An arginine on one helix of L-rhamnose mutarotase, from a Chloroflexota bacterium, sits in the middle of this binding site, with acidic residues and tryptophans nearby. The binder is a nanobody, which meets that arginine with an aspartate, a serine and a tyrosine. All structures and outcomes here come from computation, and none from experiment.

Target sequence: MKTYAQTINLQNDPDRIARYKLEHTRVWPEVLAQIKTIGIQQMKIWQVGNQLFMYLETDDDFDLKRDFGRVREDPRSVEWNRWMAEEFQERSPFATGDDWWAPMELAFDLKGALGEPTH

Starting nanobody: EVKLVESGGGLVQPGGSLRLSCAASGSDFILSRMGWYRQTPGKQRDLVADISSGGHISYGDSVKGRFTISRDNTKNTVYLQMNSLKPEDTAVYYCYGMVRRSPTYWGQGTQVTVSS

In silico complex, binder last:
């Protein structure tokens, strides 16, 4: 299992932020299916103000840079991602290619600092 | 300044129908998304329906299958056909509109009352 973190900001409008949260209580089934298909086992998105943090757990052979773009192999996921990006999100200046979320670098690992085995 | 003007509210019996409309004025541009929220006293506004300028539609869960939203971009106007109305649909219906990177625009609201 691998772990990843990504971040993005929402457009700083309370009504947009509230609508973003509503729509994430009823994500389209095709989008959920495609996330699993590309090797993502868990996705959690936390929010404070207009800031989002995404945590991922993935298959061992998953690579974020190589594989995340495969969401575009499903037409409904393309439609969903465009809607989320254009109406709610601000593209991160650290995002690359067609991605809007910025990948984050691991800055501290407690188990690693304690000399414990990490994944 | 963009102004949104709702019309078509009123009193109707359960099972009846109403048609709301909302026209945007004070602007040459087409709003990227228009629609309605509704509010009962003491509660937060709930999504009813909206539609983008490209035709993408969303409904609130409680109105799916009963309400139909449509849009005329040439008139900058959105329409809500409300069928099979229930007492639970009684609320003030607020038209809203969005333009990218601007705060959401809100109308003054129109009362819909579903009552025997």
């Amino acid at each position: 299992m691998k772990t990843y973190a990504q971040t993005i900001n929402l457009q700083n409008d309370p009504d947009r932020i509230a609508r973003y949260k509503l729509e994430h209580t009823r994500v389209w089934p095709e989008v959920l299916a495609q996330i699993k298909t590309i090797g993502i086992q868990q996705m959690k998105i936390w929010q404070v103000g207009n800031q989002l943090f995404m945590y991922l757990e993935t298959d061992d052979d998953f690579d974020l840079k190589r594989d995340f773009g495969r969401v575009r192999e499903d037409p409904r996921s393309v439609e969903w991602n465009r809607w989320m990006a254009e109406e709610f999100q601000e593209r991160s200046p650290f995002a690359t290619g067609d991605d809007w979320w910025a990948p984050m670098e691991l800055a501290f690992d407690l188990k690693g600092a304690l000399g414990e085995p990490t994944h | 300044e963009v102004k949104l003007v709702e019309s078509g509210g009123g009193l109707v019996q359960p099972g009846g129908s109403l048609r709301l409309s909302c026209a945007a004025s004070g602007s040459d541009f087409i709003l990227s998304r228009m629609g309605w929220y509704r509010q009962t006293p003491g509660k937060q506004r709930d999504l009813v329906a909206d539609i983008s300028s490209g035709g993408h539609i969303s409904y609130g869960d409680s109105v799916k299958g009963r309400f139909t939203i449509s849009r005329d971009n040439t008139k900058n106007t959105v329409y809500l056909q409300m069928n099979s109305l229930k007492p639970e649909d009684t609320a003030v219906y607020y038209c809203y509109g969005m333009v990218r990177r601007s705060p959401t625009y809100w109308g003054q609201g129109t009362q819909v009352t579903v009552s025997s």

Residues are numbered sequentially along each chain, without an antibody numbering scheme. Mutations are always in the nanobody, and each design is built from, and compared with, the best design so far.

## V99→L

Problem: In CDR3, V99 hydrogen bonds through its backbone to the target's R16. What does V99→L do?

Solution: Predicted binding is essentially unchanged, and valine stays. Leucine makes the same bond, which uses none of the side chain.

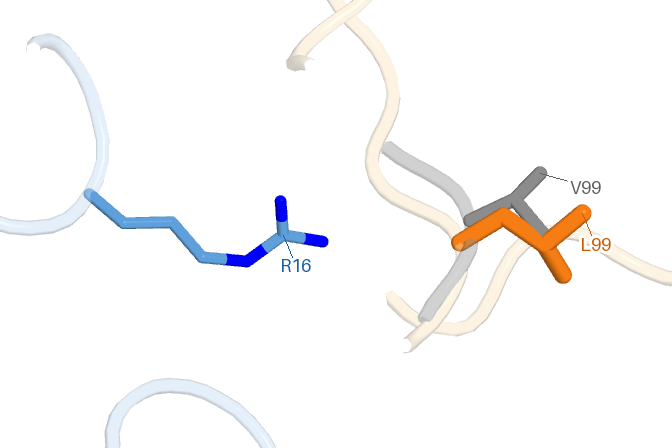
V99→L beside the target's R16, with the old side chain gray, the new one orange and target residues blue. Here and below, any dashes link polar atoms that lie close in one sampled model; the discussion ignores those that don't recur across predictions.

## S58→Y/Y96→F/R101→F/S102→D

Problem: S58 in CDR2 and Y96 in CDR3 hydrogen bond to the target's R19, while the CDR3 backbone at R101 and S102 bonds to its Q11 and R16. How does S58→Y/Y96→F/R101→F/S102→D fare?

Solution: It is a poorer predicted binder and is dropped. The complex cannot be modelled reliably, so no single mutation can be blamed.

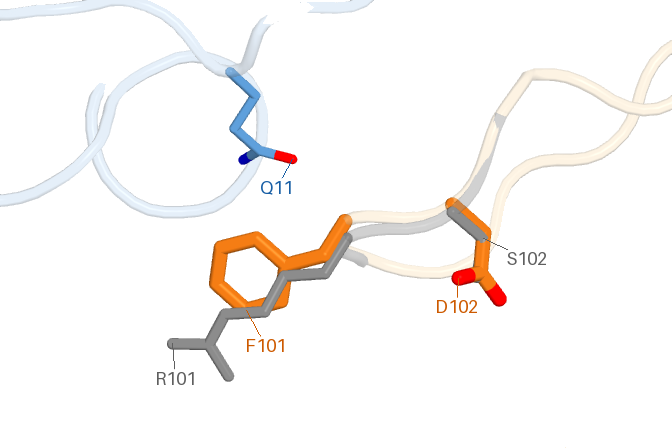
R101→F and S102→D overlaid on the earlier pose, with the target's Q11.

## R33→N/V99→A/R100→H/S102→D

Problem: R33 in CDR1 forms a salt bridge with the target's E87. In CDR3, R100 bonds to the backbone of the target's E86, and V99 and S102 to its R16. What follows from R33→N/V99→A/R100→H/S102→D?

Solution: The design underperforms in silico, and its position on the target is uncertain. Trading away positive charge beside the target's glutamates may contribute.

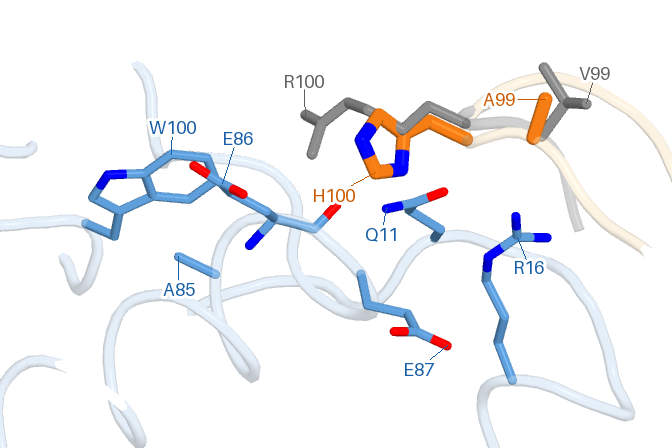
R100→H and V99→A overlaid on the earlier pose, near the target's R16, E86 and E87.

## Y96→F

Problem: Y96 hydrogen bonds to the target's R19. What happens when Y96→F removes its hydroxyl?

Solution: The two designs are about level in silico, so tyrosine stays. Phenylalanine only grazes R19, which suggests that the bond is dispensable.

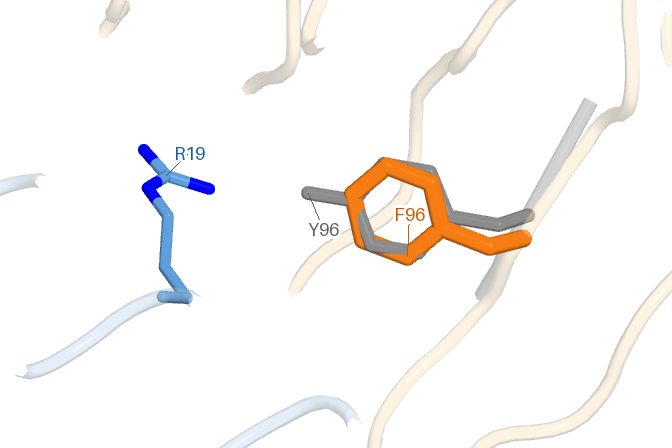
Y96→F beside the target's R19.

## S102→W

Problem: The backbone of S102 bonds to the target's R16. How does the much larger side chain of S102→W do here?

Solution: It is predicted to diminish binding, and no dependable pose emerges. The bulky ring may disturb the shape of CDR3, though the contacts cannot confirm this.

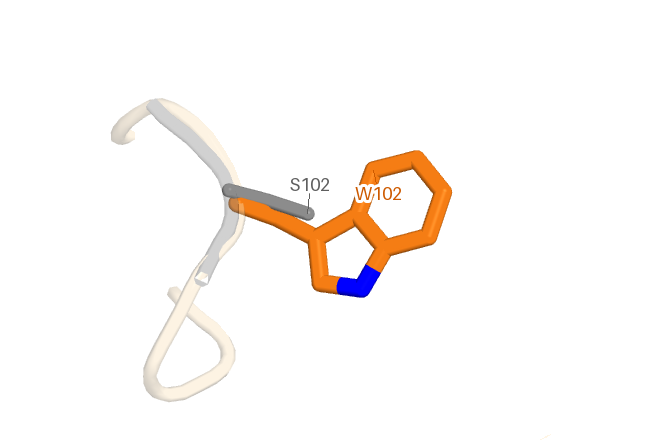
S102→W overlaid on the earlier pose, with no target residue close enough to draw.

## H56→R/M98→Q/R100→K/R101→Y

Problem: H56 in CDR2 rests against the target's W28 and W83, and M98 in CDR3 against its R16. R100 and R101 hydrogen bond to its E86 and Q11. What does H56→R/M98→Q/R100→K/R101→Y do?

Solution: This is a poorer predicted binder, with no clear placement. More polar side chains may pack less well at 56 and 98, but the mutations cannot be separated.

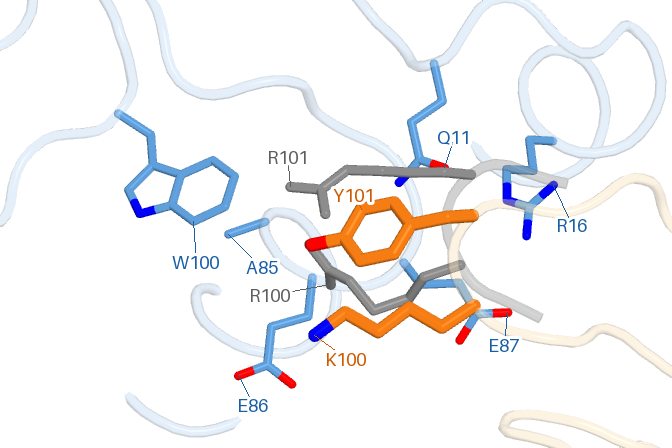
R100→K and R101→Y overlaid on the earlier pose, near the target's Q11, E86 and W100.

## Y96→E

Problem: Y96 hydrogen bonds to the target's positively charged R19. What comes of placing an acid there with Y96→E?

Solution: The mutant underperforms in silico, and no reliable complex shows a salt bridge. Since phenylalanine is tolerated, the ring probably matters more than a polar link to R19.

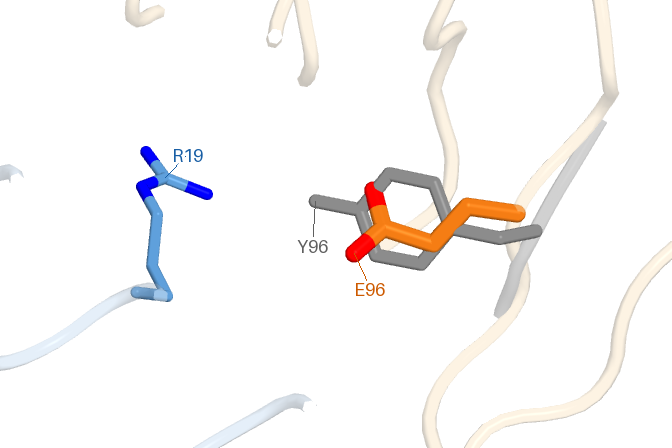
Y96→E beside the target's R19.

## T104→K

Problem: T104 in CDR3 hydrogen bonds to the target's D13 and lies against its D15. How does T104→K fare by these aspartates?

Solution: Lysine is predicted to diminish binding and leaves the pose in doubt. Its charge is complementary, but a long, flexible chain may be no substitute for threonine's close fit.

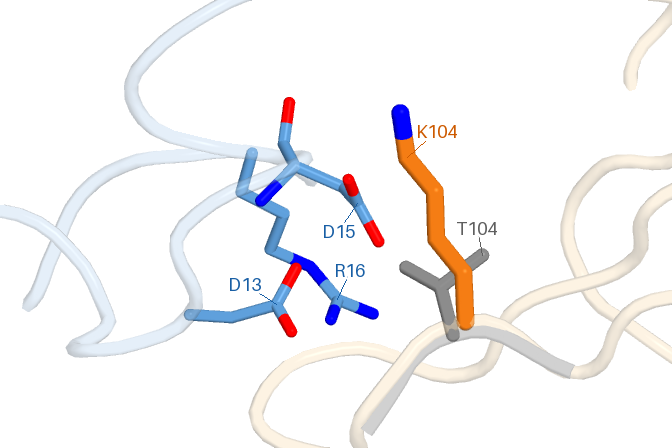
T104→K overlaid on the earlier pose, near the target's D13, D15 and R16.

## R33→A

Problem: R33 pairs with the target's E87 but also sits near its like-charged R19. What is the net effect of R33→A?

Solution: Predicted binding hardly moves, and arginine is kept. Alanine has little contact with E87, which now lies near the nanobody's acidic D50. Relief from repulsion by R19 may offset the lost salt bridge.

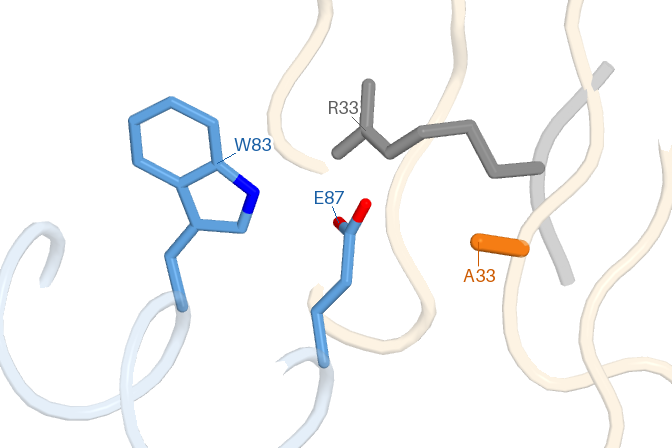
R33→A near the target's W83 and E87.

## R33→W/R100→N/R101→K/S102→E

Problem: R33, R100, R101 and S102 bond to the target's E87, E86, Q11 and R16, respectively. How does R33→W/R100→N/R101→K/S102→E compare?

Solution: It underperforms in silico and cannot be placed with confidence. Every group so far that alters R100 or S102 has done likewise, but the cause here is unresolved.

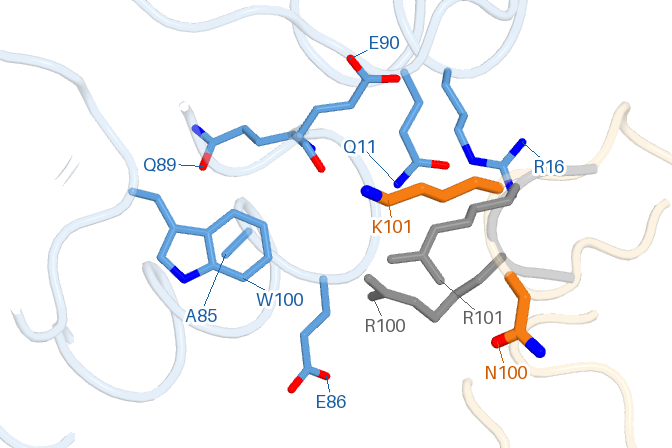
R100→N and R101→K overlaid on the earlier pose, near the target's Q11, E86 and Q89.

## S58→L

Problem: S58 hydrogen bonds to the target's R19, close to its tryptophans. What does the hydrophobic S58→L do?

Solution: The result is a poorer predicted binder with an unsettled pose. Leucine gives up the hydrogen bond and may also be too long for the space.

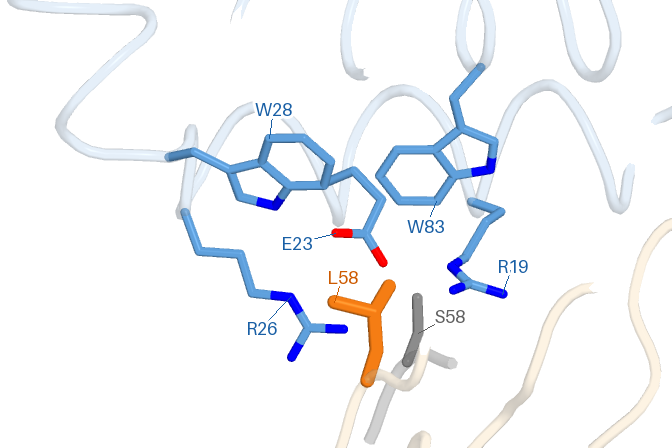
S58→L among the target's R19, E23, R26, W28 and W83.

## R101→G

Problem: R101 bonds to the target's Q11 through its backbone. What happens when R101→G removes the side chain?

Solution: The mutation is predicted to boost binding greatly, and this becomes the best design so far. Glycine makes only slight contact with Q11, so its own contacts do not explain the gain. Its backbone freedom may help CDR3 settle: in the designs that follow, neighboring R100 bonds to the backbone of the target's A85 and Q89 as well as E86.

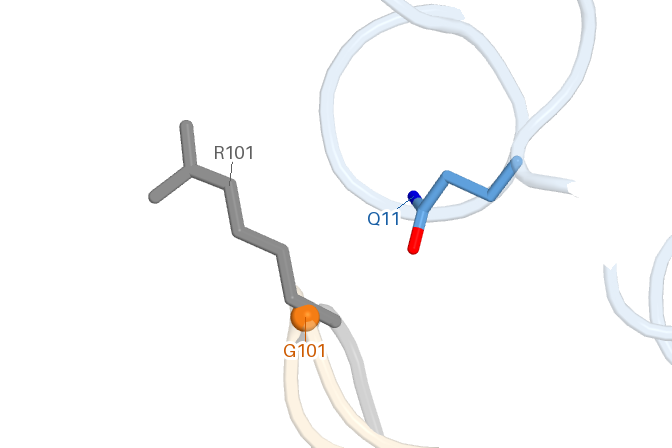
R101→G beside the target's Q11.

## M98→F

Problem: With G101 in place, M98 lies against the target's R16. How does the aromatic M98→F fare?

Solution: It outperforms methionine in silico and is carried forward. F98 touches both R16 and the target's E87, so the flat ring probably fills the space between them better. T104 gains a backbone bond to the target's D13, while V99 loses its bond to R16 and R33 its packing against the target's W83.

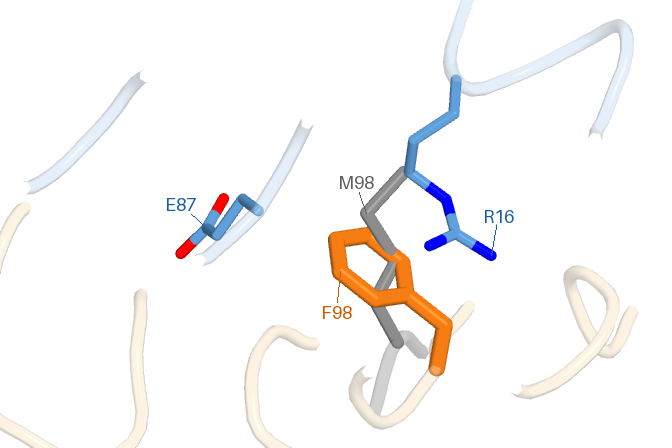
M98→F with the target's R16 and E87.

## Y96→F with F98 and G101

Problem: Y96 still hydrogen bonds to the target's R19. What does Y96→F do in this new setting?

Solution: Again there is no real predicted change, and tyrosine stays. Both F96 and S58 lack bonds to R19. Meanwhile the nanobody's S32 bonds to the target's E87, and R33 and V99 recover the contacts they had just lost, which may compensate.

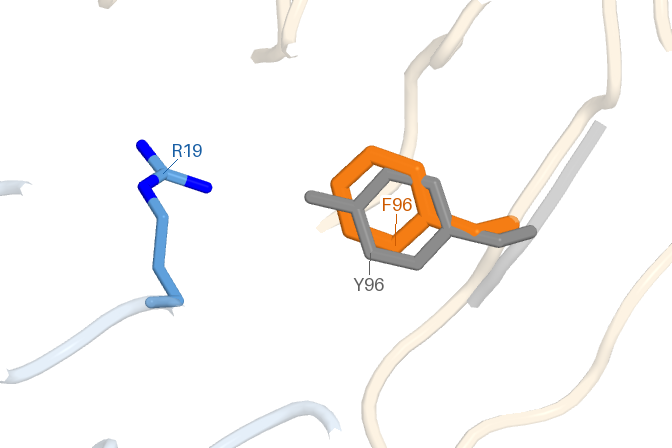
Y96→F next to the target's R19.

## R33→W/F98→H/R100→N/S102→R

Problem: R33 and F98 contact the target's E87, and F98 and S102 its R16. R100 bonds to the target's backbone and rests on the target's W100. What does R33→W/F98→H/R100→N/S102→R do?

Solution: It is a far poorer predicted binder, without a trustworthy pose. Asparagine is probably too short to replace R100, though any of the other mutations could contribute.

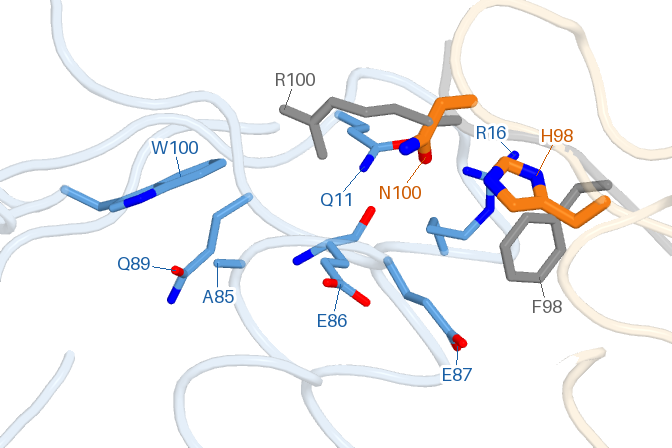
R100→N and F98→H overlaid on the earlier pose, near the target's R16, E86, E87 and W100.

## R33→A/S58→L/F98→Y/G101→S

Problem: R33 pairs with the target's E87, S58 bonds to its R19, F98 lies against its R16 and E87, and G101 brushes its Q11. How does R33→A/S58→L/F98→Y/G101→S compare?

Solution: It underperforms badly in silico, and its placement is unclear. S58→L, unfavorable alone, and the loss of glycine are plausible causes, but neither is isolated here.

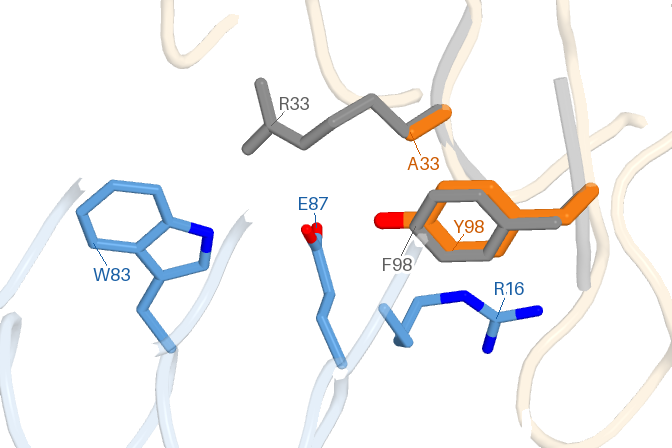
F98→Y and R33→A overlaid on the earlier pose, near the target's R16, W83 and E87.

## R100→Y

Problem: R100 bonds to the backbone of the target's A85, E86 and Q89 and lies against the target's W100. What is the effect of R100→Y?

Solution: This single mutation is predicted to diminish binding sharply, leaving no convincing pose. Arginine can donate hydrogen bonds to several carbonyls at a helix end, where positive charge is also welcome. Tyrosine probably cannot reproduce that arrangement.

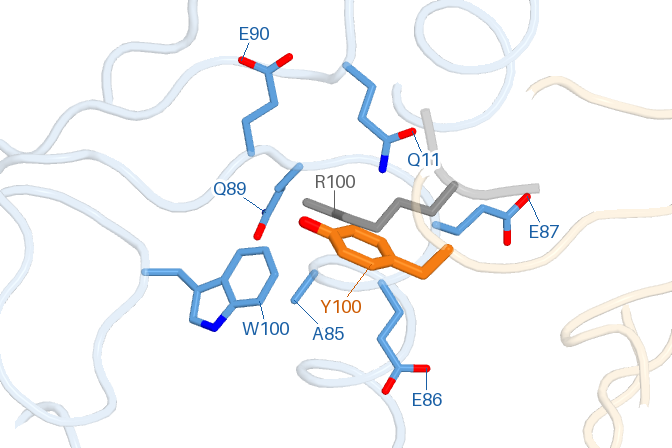
R100→Y amid the target's A85, E86, Q89 and W100.

## S58→V/Y59→W/Y96→F/V99→D

Problem: S58 and Y96 bond to the target's R19, the backbone of Y59 in CDR2 bonds to its R26, and V99 grazes its R16. What does S58→V/Y59→W/Y96→F/V99→D do?

Solution: It is a better predicted binder, and all four mutations are carried forward. V58 now packs against the target's W83, and W59 keeps the bond to R26. F96 and D99 hardly reach R19 and R16, and the nanobody's L47 loses contact with the target's L22. Compact valine may fit where leucine does not, but no mutation can be credited individually.

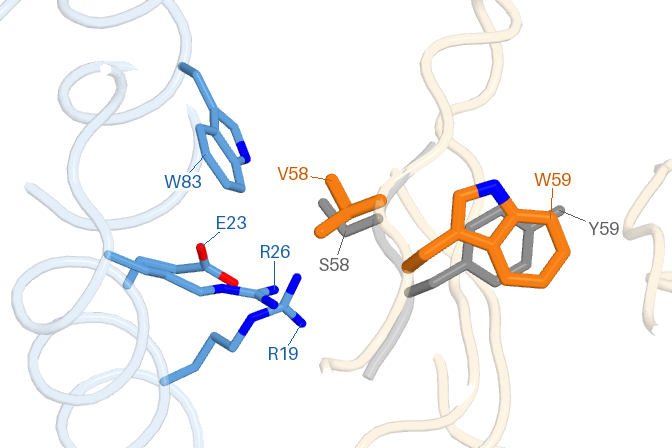
S58→V and Y59→W near the target's R19, E23, R26 and W83.

## S52→T

Problem: S52 in CDR2 only skims the target's E87. What does the extra methyl group of S52→T do?

Solution: The design underperforms in silico, so serine stays. T52 makes no lasting contact, and R100 loses its bonds to the target's backbone. R33 ends up near the target's like-charged R19, while L47 regains L22. The methyl may shift the whole nanobody enough to unseat R100.

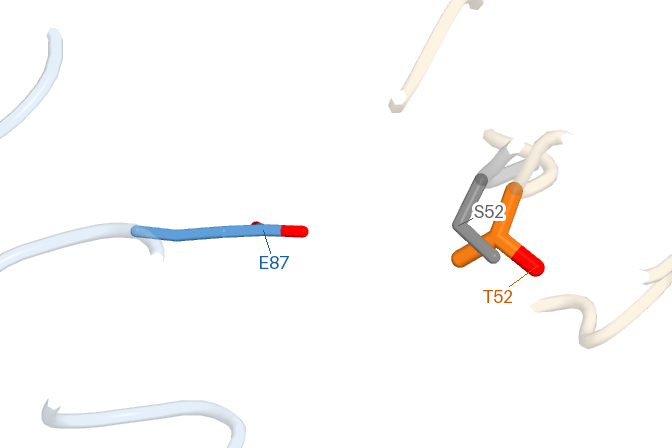
S52→T near the target's E87.

## What this target wants

The best design overall carries S58→V/Y59→W/Y96→F/M98→F/V99→D/R101→G. It is a far better predicted binder than the start, and its interface is modelled with confidence.

Final nanobody: EVKLVESGGGLVQPGGSLRLSCAASGSDFILSRMGWYRQTPGKQRDLVADISSGGHIVWGDSVKGRFTISRDNTKNTVYLQMNSLKPEDTAVYYCFGFDRGSPTYWGQGTQVTVSS

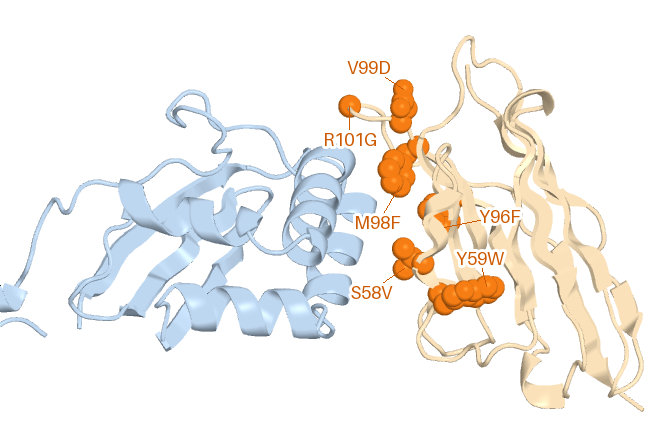
The final complex, with the target pale blue, the nanobody pale orange and the changed side chains as orange spheres.

The predictions favor a CDR3 with arginine at 100, bonded to the backbone of the target's A85, E86 and Q89, and glycine at 101. They favor phenylalanine at 98, against the target's R16 and E87, a small serine at 102, and threonine at 104 beside the target's D13 and D15. Position 96 accepts tyrosine or phenylalanine, and 99 appears tolerant.

Elsewhere, the modelled interface pairs the nanobody's D50 and D61 with the target's R19 and R26. The nanobody's H56 and V58 pack against W83, and its W106 meets D15. These contacts are not tested singly, and the salt bridge from R33 to the target's E87 appears optional in the starting design.

The predictions argue against replacing R100, and against tryptophan at 102, leucine at 58 or threonine at 52. They also disfavor glutamate at 96 and lysine at 104, although each faces an opposite charge. On this surface, the computed results suggest that fit and loop shape matter more than added charge pairs.